# Side-chain requirements for a minibinder against a bacterial FMN-binding protein

The site on this FMN-binding protein from Gammaproteobacteria poses a mixed chemical problem. Its β-strands expose aliphatic and aromatic side chains among several arginines, so a binder must cover nonpolar surface while accommodating charged groups that are costly to remove from water. The starting design is a helical minibinder of 94 residues.

Target sequence: MVREILGHKLGALRVRYWPRNGRSAWILEETGKEQPITVGLVVENGRLLRLSVLIYRESRGDEVRHPFFTDQFKGARLNGTRLDRSIDGVSGATLSVRALTRLAALALYFAGELP

Starting binder sequence: GDAIVEEFEEIIRRLQRIEERIADVRAKEKGEGGDDEDGKEELDVLLDERLDELIKLFEIPENADDVNLEALQEILEEFLNRRQVDVDGHEIDL

Predicted structure:
């Protein structure tokens, strides 16, 4: 499942998350073009409530941190290995958009595996 | 510093205090036989507060200008540094 969502195996040995009563917060990382993007995600009852770019380490593509882009993820659910919606990209930030979209799906998957 | 950076740092300090208190409450419950109803109620409040503070932490970078964003990212990297902060959540078995 993780490999199908990310296109590779998970690079981190541990994943930071904080679960509480059907709601959970996640800090996940995925490389955009060359550097990791650190992302905060909040999931509640199988829906993504928030995606926030916490640390962006490249000189280009940081527009993906702004609400005009990140708001597209609010309310998203997982359908198989993909989100239940299309995410409009940002010119010049294709790999960052892909990374954030994959991390959104991953957070939804992990949250769905919680007891 | 700027008010947004100070707010971010205060949230991190509150998260650290909440984690310490959770650990204390859990240690007392273990030592007192597990029937401490006041400890269970406090733990519920602390767990809710922790998640609320994390959500606030995630929201601040969205509104930061470029100068403040760089400072926020440095603070967050320090917070996530394993050597200085025990704020790891739960491990997911991969």
């Amino acid at each position: 499942m993780v490999r199908e969502i990310l296109g590779h195996k998970l690079g981190a040995l541990r994943v930071r998350y904080w679960p509480r009563n059907g709601r959970s917060a996640w800090i996940l990382e995925e490389t955009g073009k060359e550097q990791p993007i650190t992302v905060g995600l909040v999931v509640e009852n199988g829906r993504l409530l928030r995606l926030s770019v916490l640390i962006y380490r490249e000189s280009r593509g940081d527009e993906v941190r702004h609400p005009f882009f990140t708001d597209q993820f609010k309310g998203a659910r997982l359908n198989g290995t993909r989100l239940d919606r299309s995410i409009d990209g940002v010119s010049g930030a294709t790999l960052s958009v892909r990374a954030l979209t994959r991390l959104a799906a991953l957070a939804l998957y992990f949250a769905g595996e919680l007891p | 510093g700027d008010a947004i950076v100070e707010e971010f740092e205060e949230i991190i300090r509150r998260l650290q205090r909440i984690e310490e208190r959770i650990a204390d409450v859990r240690a007392k419950e273990k030592g007192e036989g597990g029937d401490d109803e006041d400890g269970k109620e406090e733990l519920d409040v602390l767990l809710d507060e922790r998640l609320d503070e994390l959500i606030k932490l995630f929201e601040i970078p969205e509104n930061a200008d470029d100068v403040n964003l760089e400072a926020l990212q440095e603070i967050l990297e320090e917070f996530l540094n394993r050597r200085q902060v025990d704020v790891d959540g739960h491990e997911i078995d991969l």

All structures and binding outcomes here are computational predictions, and none has been measured. Each trial makes substitutions in the template, meaning the best binder so far.

## 1. F58Y + L80N + E91Q

Binder Phe58 sits among target Ala25, Ile27, Gly40, Leu41, Val42 and Leu54. Binder Leu80 touches target Ile27, and Glu91 pairs with target Arg14. Given these substitutions, the model expects greatly diminished binding. Tyr58 hydrogen-bonds to the target Trp26 backbone, but Asn80 and Gln91 lose the Ile27 and Arg14 contacts. Added polarity on a nonpolar patch is a plausible cause.

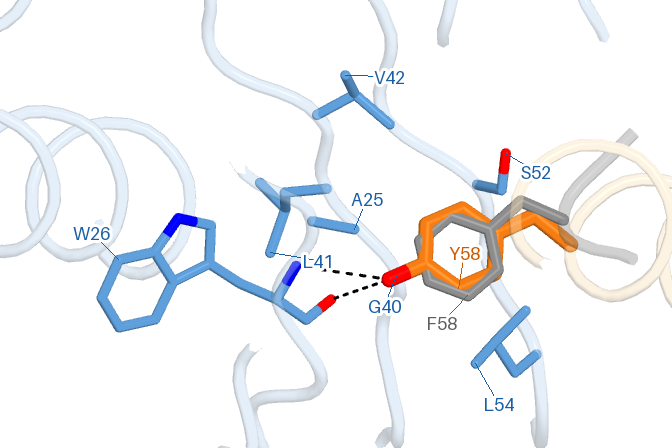
F58Y, with the old side chain gray, the new one orange and target residues, including Trp26, Val42 and Leu54, blue. Only one of the repeated predictions is pictured each time, with dashes for its possible hydrogen bonds; the text follows the consensus of the predictions, so the two can differ.

## 2. L51Y + L76E

Binder Leu51 rests against target Arg23 and Ala25, and Leu76 against target Leu54 and Ile55. Predicted affinity is far lower than the template's. No reliable bound arrangement emerges, so new contacts cannot be assigned. Tyrosine may be too bulky, or glutamate may bring charge onto nonpolar surface.

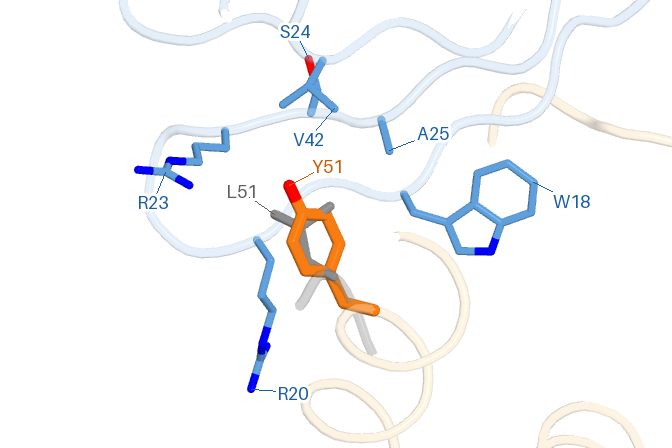
L51Y beside target Trp18, Arg20, Arg23 and Ala25.

## 3. E19Q + A64G

Binder Glu19 grazes target Trp18, while the Ala64 backbone hydrogen-bonds to target Arg65. Modelled binding trails that of the template. Gln19 has no steady partner, and both Gly64 and binder Pro61 lack the earlier backbone bonds to Arg65. Glycine may loosen the turn after the second helix.

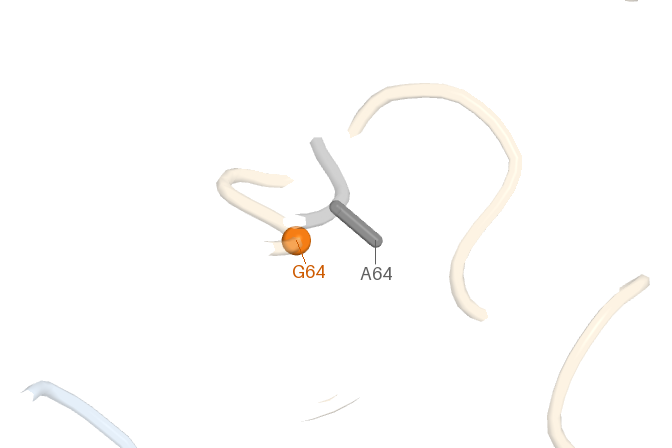
A64G, with no target residue near enough to draw.

## 4. L51K + L80Q

Binder Leu51 contacts target Arg23 and Ala25, and Leu80 covers target Ile27. One would expect this variant to bind much more weakly than the template. The model cannot place it with confidence. Lysine near the target's arginines and glutamine over Ile27 are both possible liabilities.

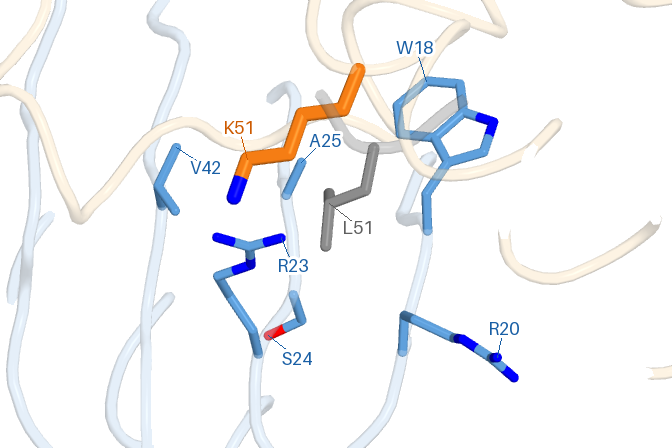
L51K, overlaid on the template's pose, near target Trp18, Arg20 and Arg23.

## 5. K30A + L54V + H90N

Binder Lys30 has no steady target contact, binder Leu54 touches target Trp18, and His90 lies against target Tyr17, bonding backbone to backbone. After these substitutions, predicted affinity is higher, and the variant becomes the template. Val54 touches target Trp18 and Ala25, Asn90 keeps both Tyr17 interactions, and Ala30 stays out of contact. The backbone bond from binder Ala64 to target Arg65 disappears, as does a close approach between binder Asp66 and target Asp62. Reduced repulsion may help, but the contacts identify no clear cause.

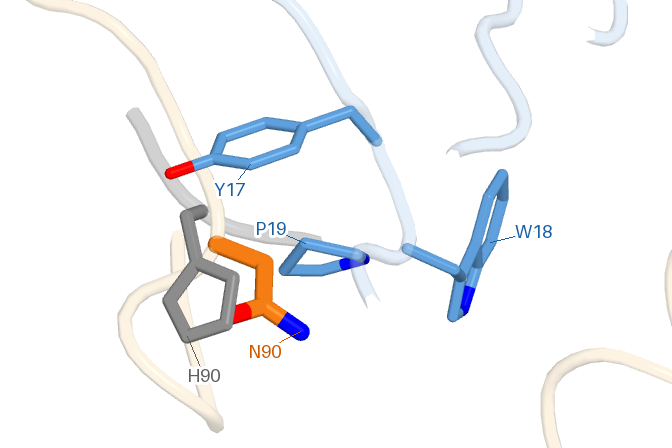
H90N alongside target Tyr17, Trp18 and Pro19.

## 6. D48T + E91V

Binder Asp48 and Glu91 form salt bridges with target Arg20 and Arg14, respectively. The model expects essentially unaltered binding, and the template is kept. Thr48 hydrogen-bonds to Arg20, while Val91 only brushes target Tyr17. Neither bridge appears indispensable, perhaps because water competes for these charges.

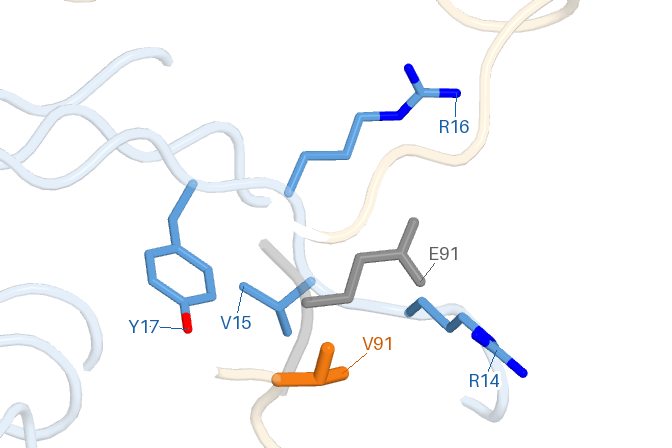
E91V near target Arg14, Val15, Arg16 and Tyr17.

## 7. Q73E + L94V

Binder Gln73 touches target Ile55 and hydrogen-bonds to the target Tyr56 backbone, while Leu94 meets target Leu10. Computed affinity is higher than the template's, and both substitutions are carried forward. Glu73 keeps glutamine's contacts and adds a salt bridge to target Arg65. Val94 reaches target Phe110 as well as Leu10. Binder Glu77 and Leu80 also gain target Arg14, and binder Phe79 gains target Trp18. Adding complementary charge with little change in shape probably helps, although neither substitution is tested alone.

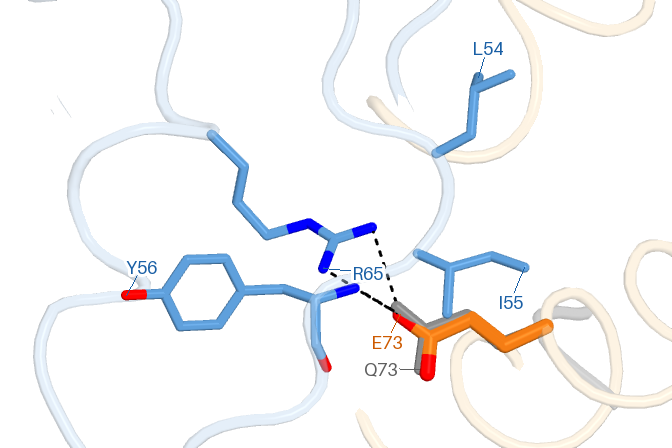
Q73E among target Leu54, Ile55, Tyr56 and Arg65.

## 8. I55F + E73D + L80F

Binder Ile55 touches target Val42, Glu73 engages target Ile55, Tyr56 and Arg65, and Leu80 lies on target Arg14 and Ile27. Predicted binding falls far behind the template's. The binder shifts, and Asp73 trades the glutamate's contacts for a bridge to target Arg57. Phe55 adds target Arg23, and Phe80 meets target Arg16 and Ile27. The shorter acid and larger rings may disturb the seating of both helices.

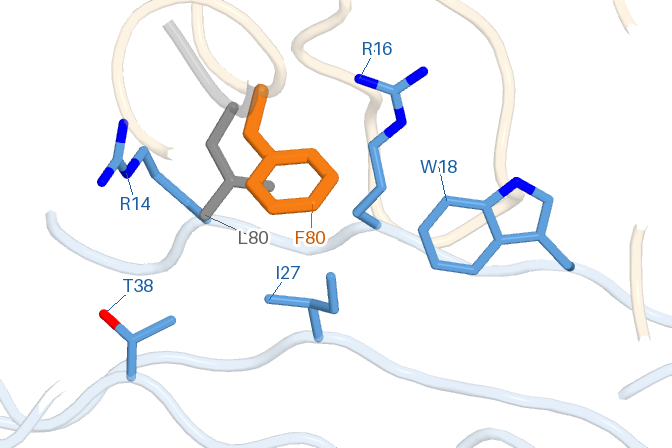
L80F beside target Arg14, Arg16, Trp18 and Ile27.

## 9. D48H + E73R + L76F

Binder Asp48 and Glu73 pair with target Arg20 and Arg65, and Leu76 covers target Leu54 and Ile55. The variant is expected to bind more weakly than the template. Phe76 keeps the leucine's partners, but both salt bridges vanish and Arg73 approaches target Arg57. Poorer charge matching is a likely reason.

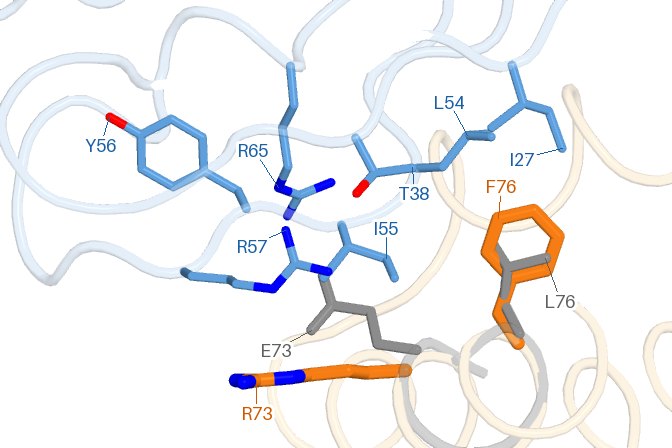
E73R + L76F facing target Leu54, Ile55, Arg57 and Arg65.

## 10. R50Y + L57F + E62N

Binder Arg50 leans on target Trp18, Leu57 has no steady partner, and Glu62 bridges to target Arg50 and hydrogen-bonds to target Ser52. After the substitutions, modelled affinity is much lower. Tyr50 retains Trp18, and Phe57 remains unengaged. Asn62 bonds instead to target Arg65 and the target Leu54 backbone, while the binder moves and loses contacts with target Arg20. The new hydrogen bonds apparently cannot compensate.

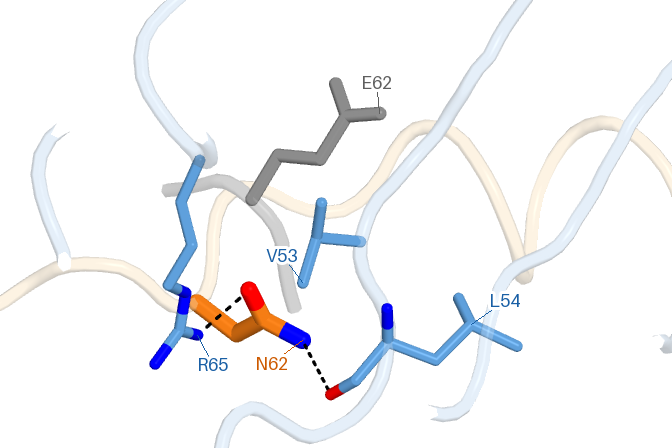
E62N near target Val53, Leu54 and Arg65, with the template overlaid on the variant's pose.

## 11. D44Q + V54L + I92N

Binder Asp44 pairs with target Arg20, Val54 touches target Trp18 and Ala25, and Ile92 lies against target Tyr17 and Trp26. Given these changes, the model expects diminished binding. Gln44 replaces the salt bridge with a hydrogen bond, and Asn92 loses both aromatic partners, so either change could be responsible. The restored leucine keeps valine's partners, which suggests that reaching Ala25 does not require valine.

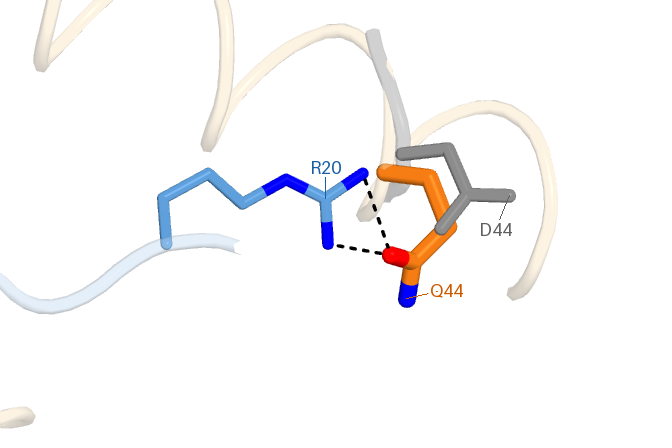
D44Q next to target Arg20.

## 12. R50A + E62Q

Binder Arg50 contacts target Trp18, and Glu62 engages target Arg50 and Ser52. Predicted affinity is lower than the template's. Ala50 scarcely reaches Trp18, and Gln62 only skims target Arg65. As in trial 10, an amide at position 62 loses the acid's partners. Its charge may therefore matter, although both trials also alter position 50.

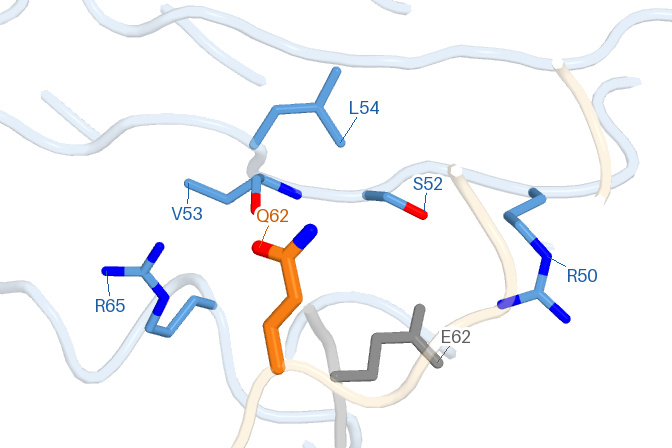
E62Q with target Arg50, Ser52 and Arg65.

## 13. L47Y + F58M + L69Y

Binder Leu47 and Leu69 lie along target Arg20 and Arg65, while Phe58 covers the patch around target Gly40. Computed binding falls short of the template's. Both tyrosines keep their arginine contacts, but Met58 loses target Ala25, Ile27, Leu41 and Val42. A flexible chain probably covers this patch less well than a flat ring.

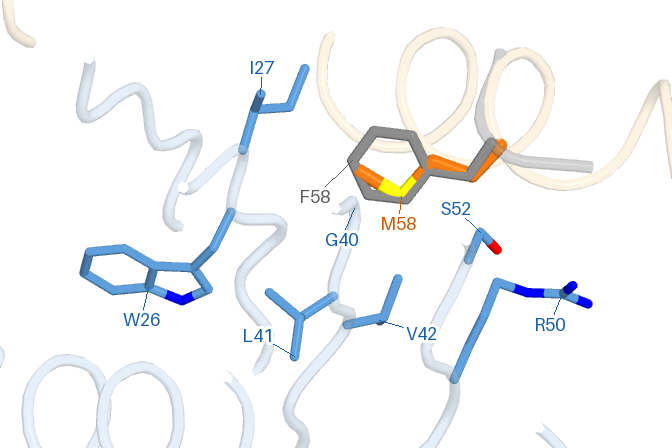
F58M over target Ile27, Gly40, Leu41 and Val42.

## 14. L47R + L51A + L76F

Binder Leu47 touches target Arg20, Leu51 spans target Trp18, Arg20 and Arg23 through Ala25, and Leu76 meets target Leu54 and Ile55. One would expect far weaker binding than with the template. Phe76 adds target Ile27, but Arg47 disengages, Ala51 retains only Arg20, and binder Asp44 loses its hold on that arginine. Lost packing and charge repulsion may together release this end of the helix.

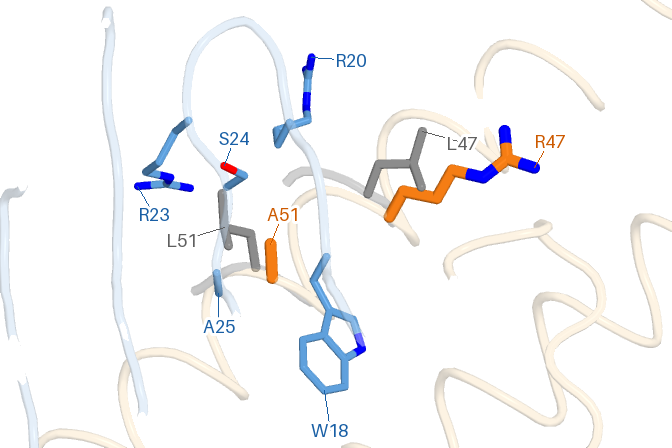
L47R + L51A near target Trp18, Arg20, Arg23 and Ala25.

## 15. L80Q + R83L

Binder Leu80 rests on target Arg14 and Ile27, while Arg83 grazes target Arg16. After both substitutions, predicted affinity is lower. Leu83 gains target Trp18 and a backbone bond to Arg16, but Gln80 makes only glancing contacts, and binder Glu77 loses its Arg14 bridge. The result is consistent with a preference for nonpolar packing at position 80.

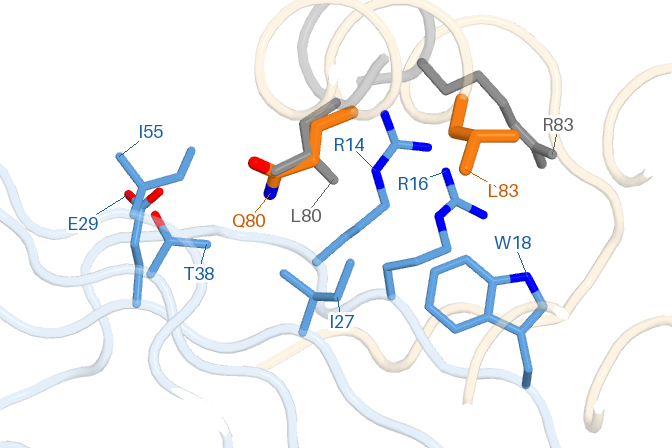
L80Q + R83L beside target Arg14, Arg16, Trp18 and Ile27.

## 16. D48T + R50E + L80Q

Binder Asp48 pairs with target Arg20, binder Arg50 touches target Trp18, and Leu80 contacts target Arg14 and Ile27. The model expects sharply diminished binding and finds no dependable placement. Because D48T is tolerated in trial 6, the charge reversal and the polar residue at position 80 are the likelier causes.

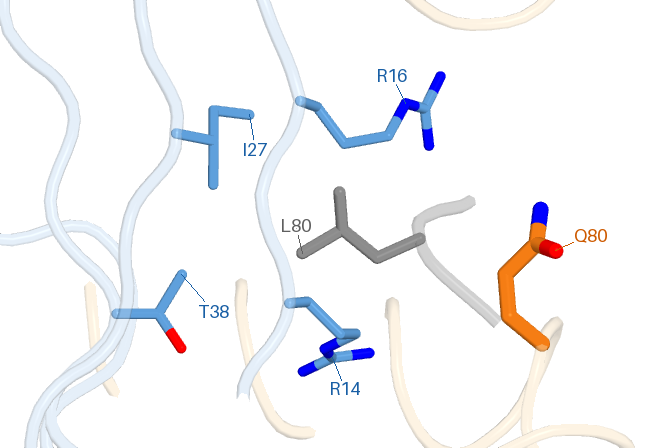
L80Q, overlaid on the template's pose, near target Arg14, Arg16, Ile27 and Thr38.

## 17. F58H + E77F + D86A

Binder Phe58 occupies the nonpolar patch, Glu77 bridges to target Arg14 and Arg57 and touches target Ile55, and Asp86 has no steady contact. Modelled affinity is far below the template's. His58 loses target Ala25, Ile27 and Val42, Phe77 merely brushes target Glu29, and Ala86 remains unengaged. Reduced nonpolar coverage and lost salt bridges may both contribute.

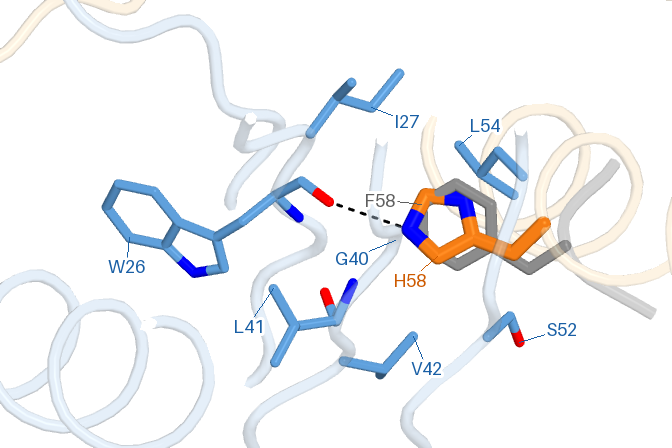
F58H among target Ile27, Gly40, Val42 and Leu54.

## 18. L47A + L51I + E59L

Binder Leu47 touches target Arg20, Leu51 nestles between target Trp18 and Ala25, and Glu59 forms a salt bridge with target Arg50. Predicted binding trails the template's. All three replacements keep their packing partners, but Leu59 cannot form the bridge, and the third helix loses contacts with target Arg14 and Trp18. The missing charge is one plausible cause, alongside subtler changes in fit.

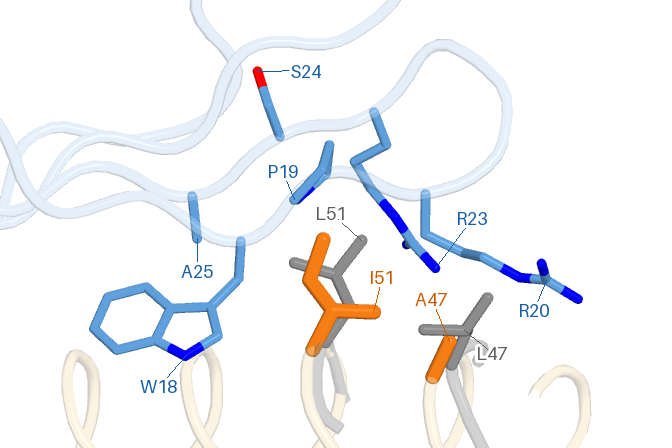
L47A + L51I with target Trp18, Arg20, Arg23 and Ala25.

## 19. L69K + L76F

Binder Leu69 lies along target Arg65, and Leu76 covers target Leu54 and Ile55. The variant is expected to bind less tightly than the template. Lys69 puts positive charge beside Arg65, while Phe76 adds target Ile27 and binder Glu77 loses its bridge to target Arg14. Repulsion is a likely cause, but the ring may contribute, since every variant containing it is predicted to bind more weakly.

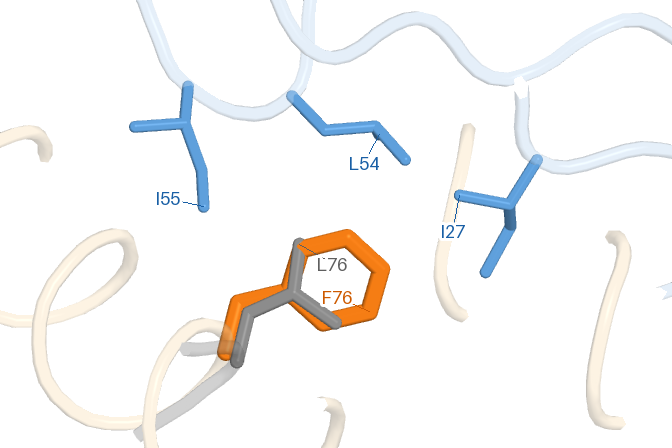
L76F against target Ile27, Leu54 and Ile55.

## Final design and target preferences

The best design comes from trial 7 and carries K30A + L54V + Q73E + H90N + L94V. Its interface is modelled with confidence, and its predicted binding is far better than the starting design's.

Final binder sequence: GDAIVEEFEEIIRRLQRIEERIADVRAKEAGEGGDDEDGKEELDVLLDERLDEVIKLFEIPENADDVNLEALEEILEEFLNRRQVDVDGNEIDV

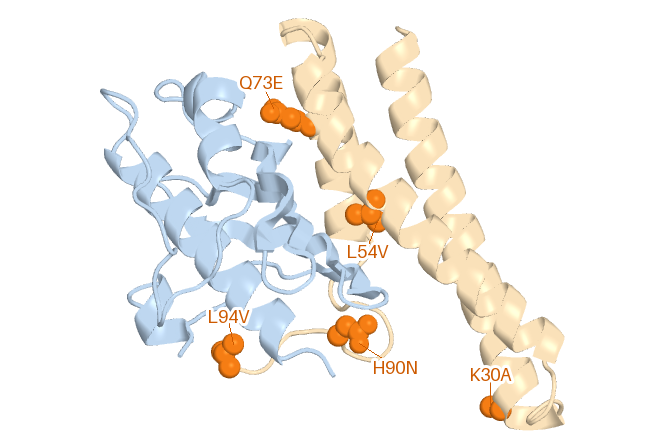
The final complex, with the target pale blue, the binder pale orange and side chains that differ from the start as orange spheres.

The predictions favor a nonpolar center supplied by two binder helices. Phe58 covers the patch around target Gly40, Leu51 fits between target Trp18 and Ala25, Leu76 meets target Leu54 and Ile55, and Leu80 covers target Ile27. In the binder's tail, Ile92 and Val94 extend this packing to the target's aromatic residues.

Around that center, the predictions favor acids facing the target's arginines: binder Asp44 toward Arg20, Glu59 and Glu62 toward Arg50, Glu73 toward Arg65, and Glu77 toward Arg14 and Arg57. The acids at binder positions 48 and 91 appear more replaceable.

The predictions disfavor positive charge at binder positions 47, 51, 69 and 73, polar or differently sized replacements in the nonpolar center, and possibly glycine at position 64. Because every trial combines substitutions, each of these positional preferences remains an inference.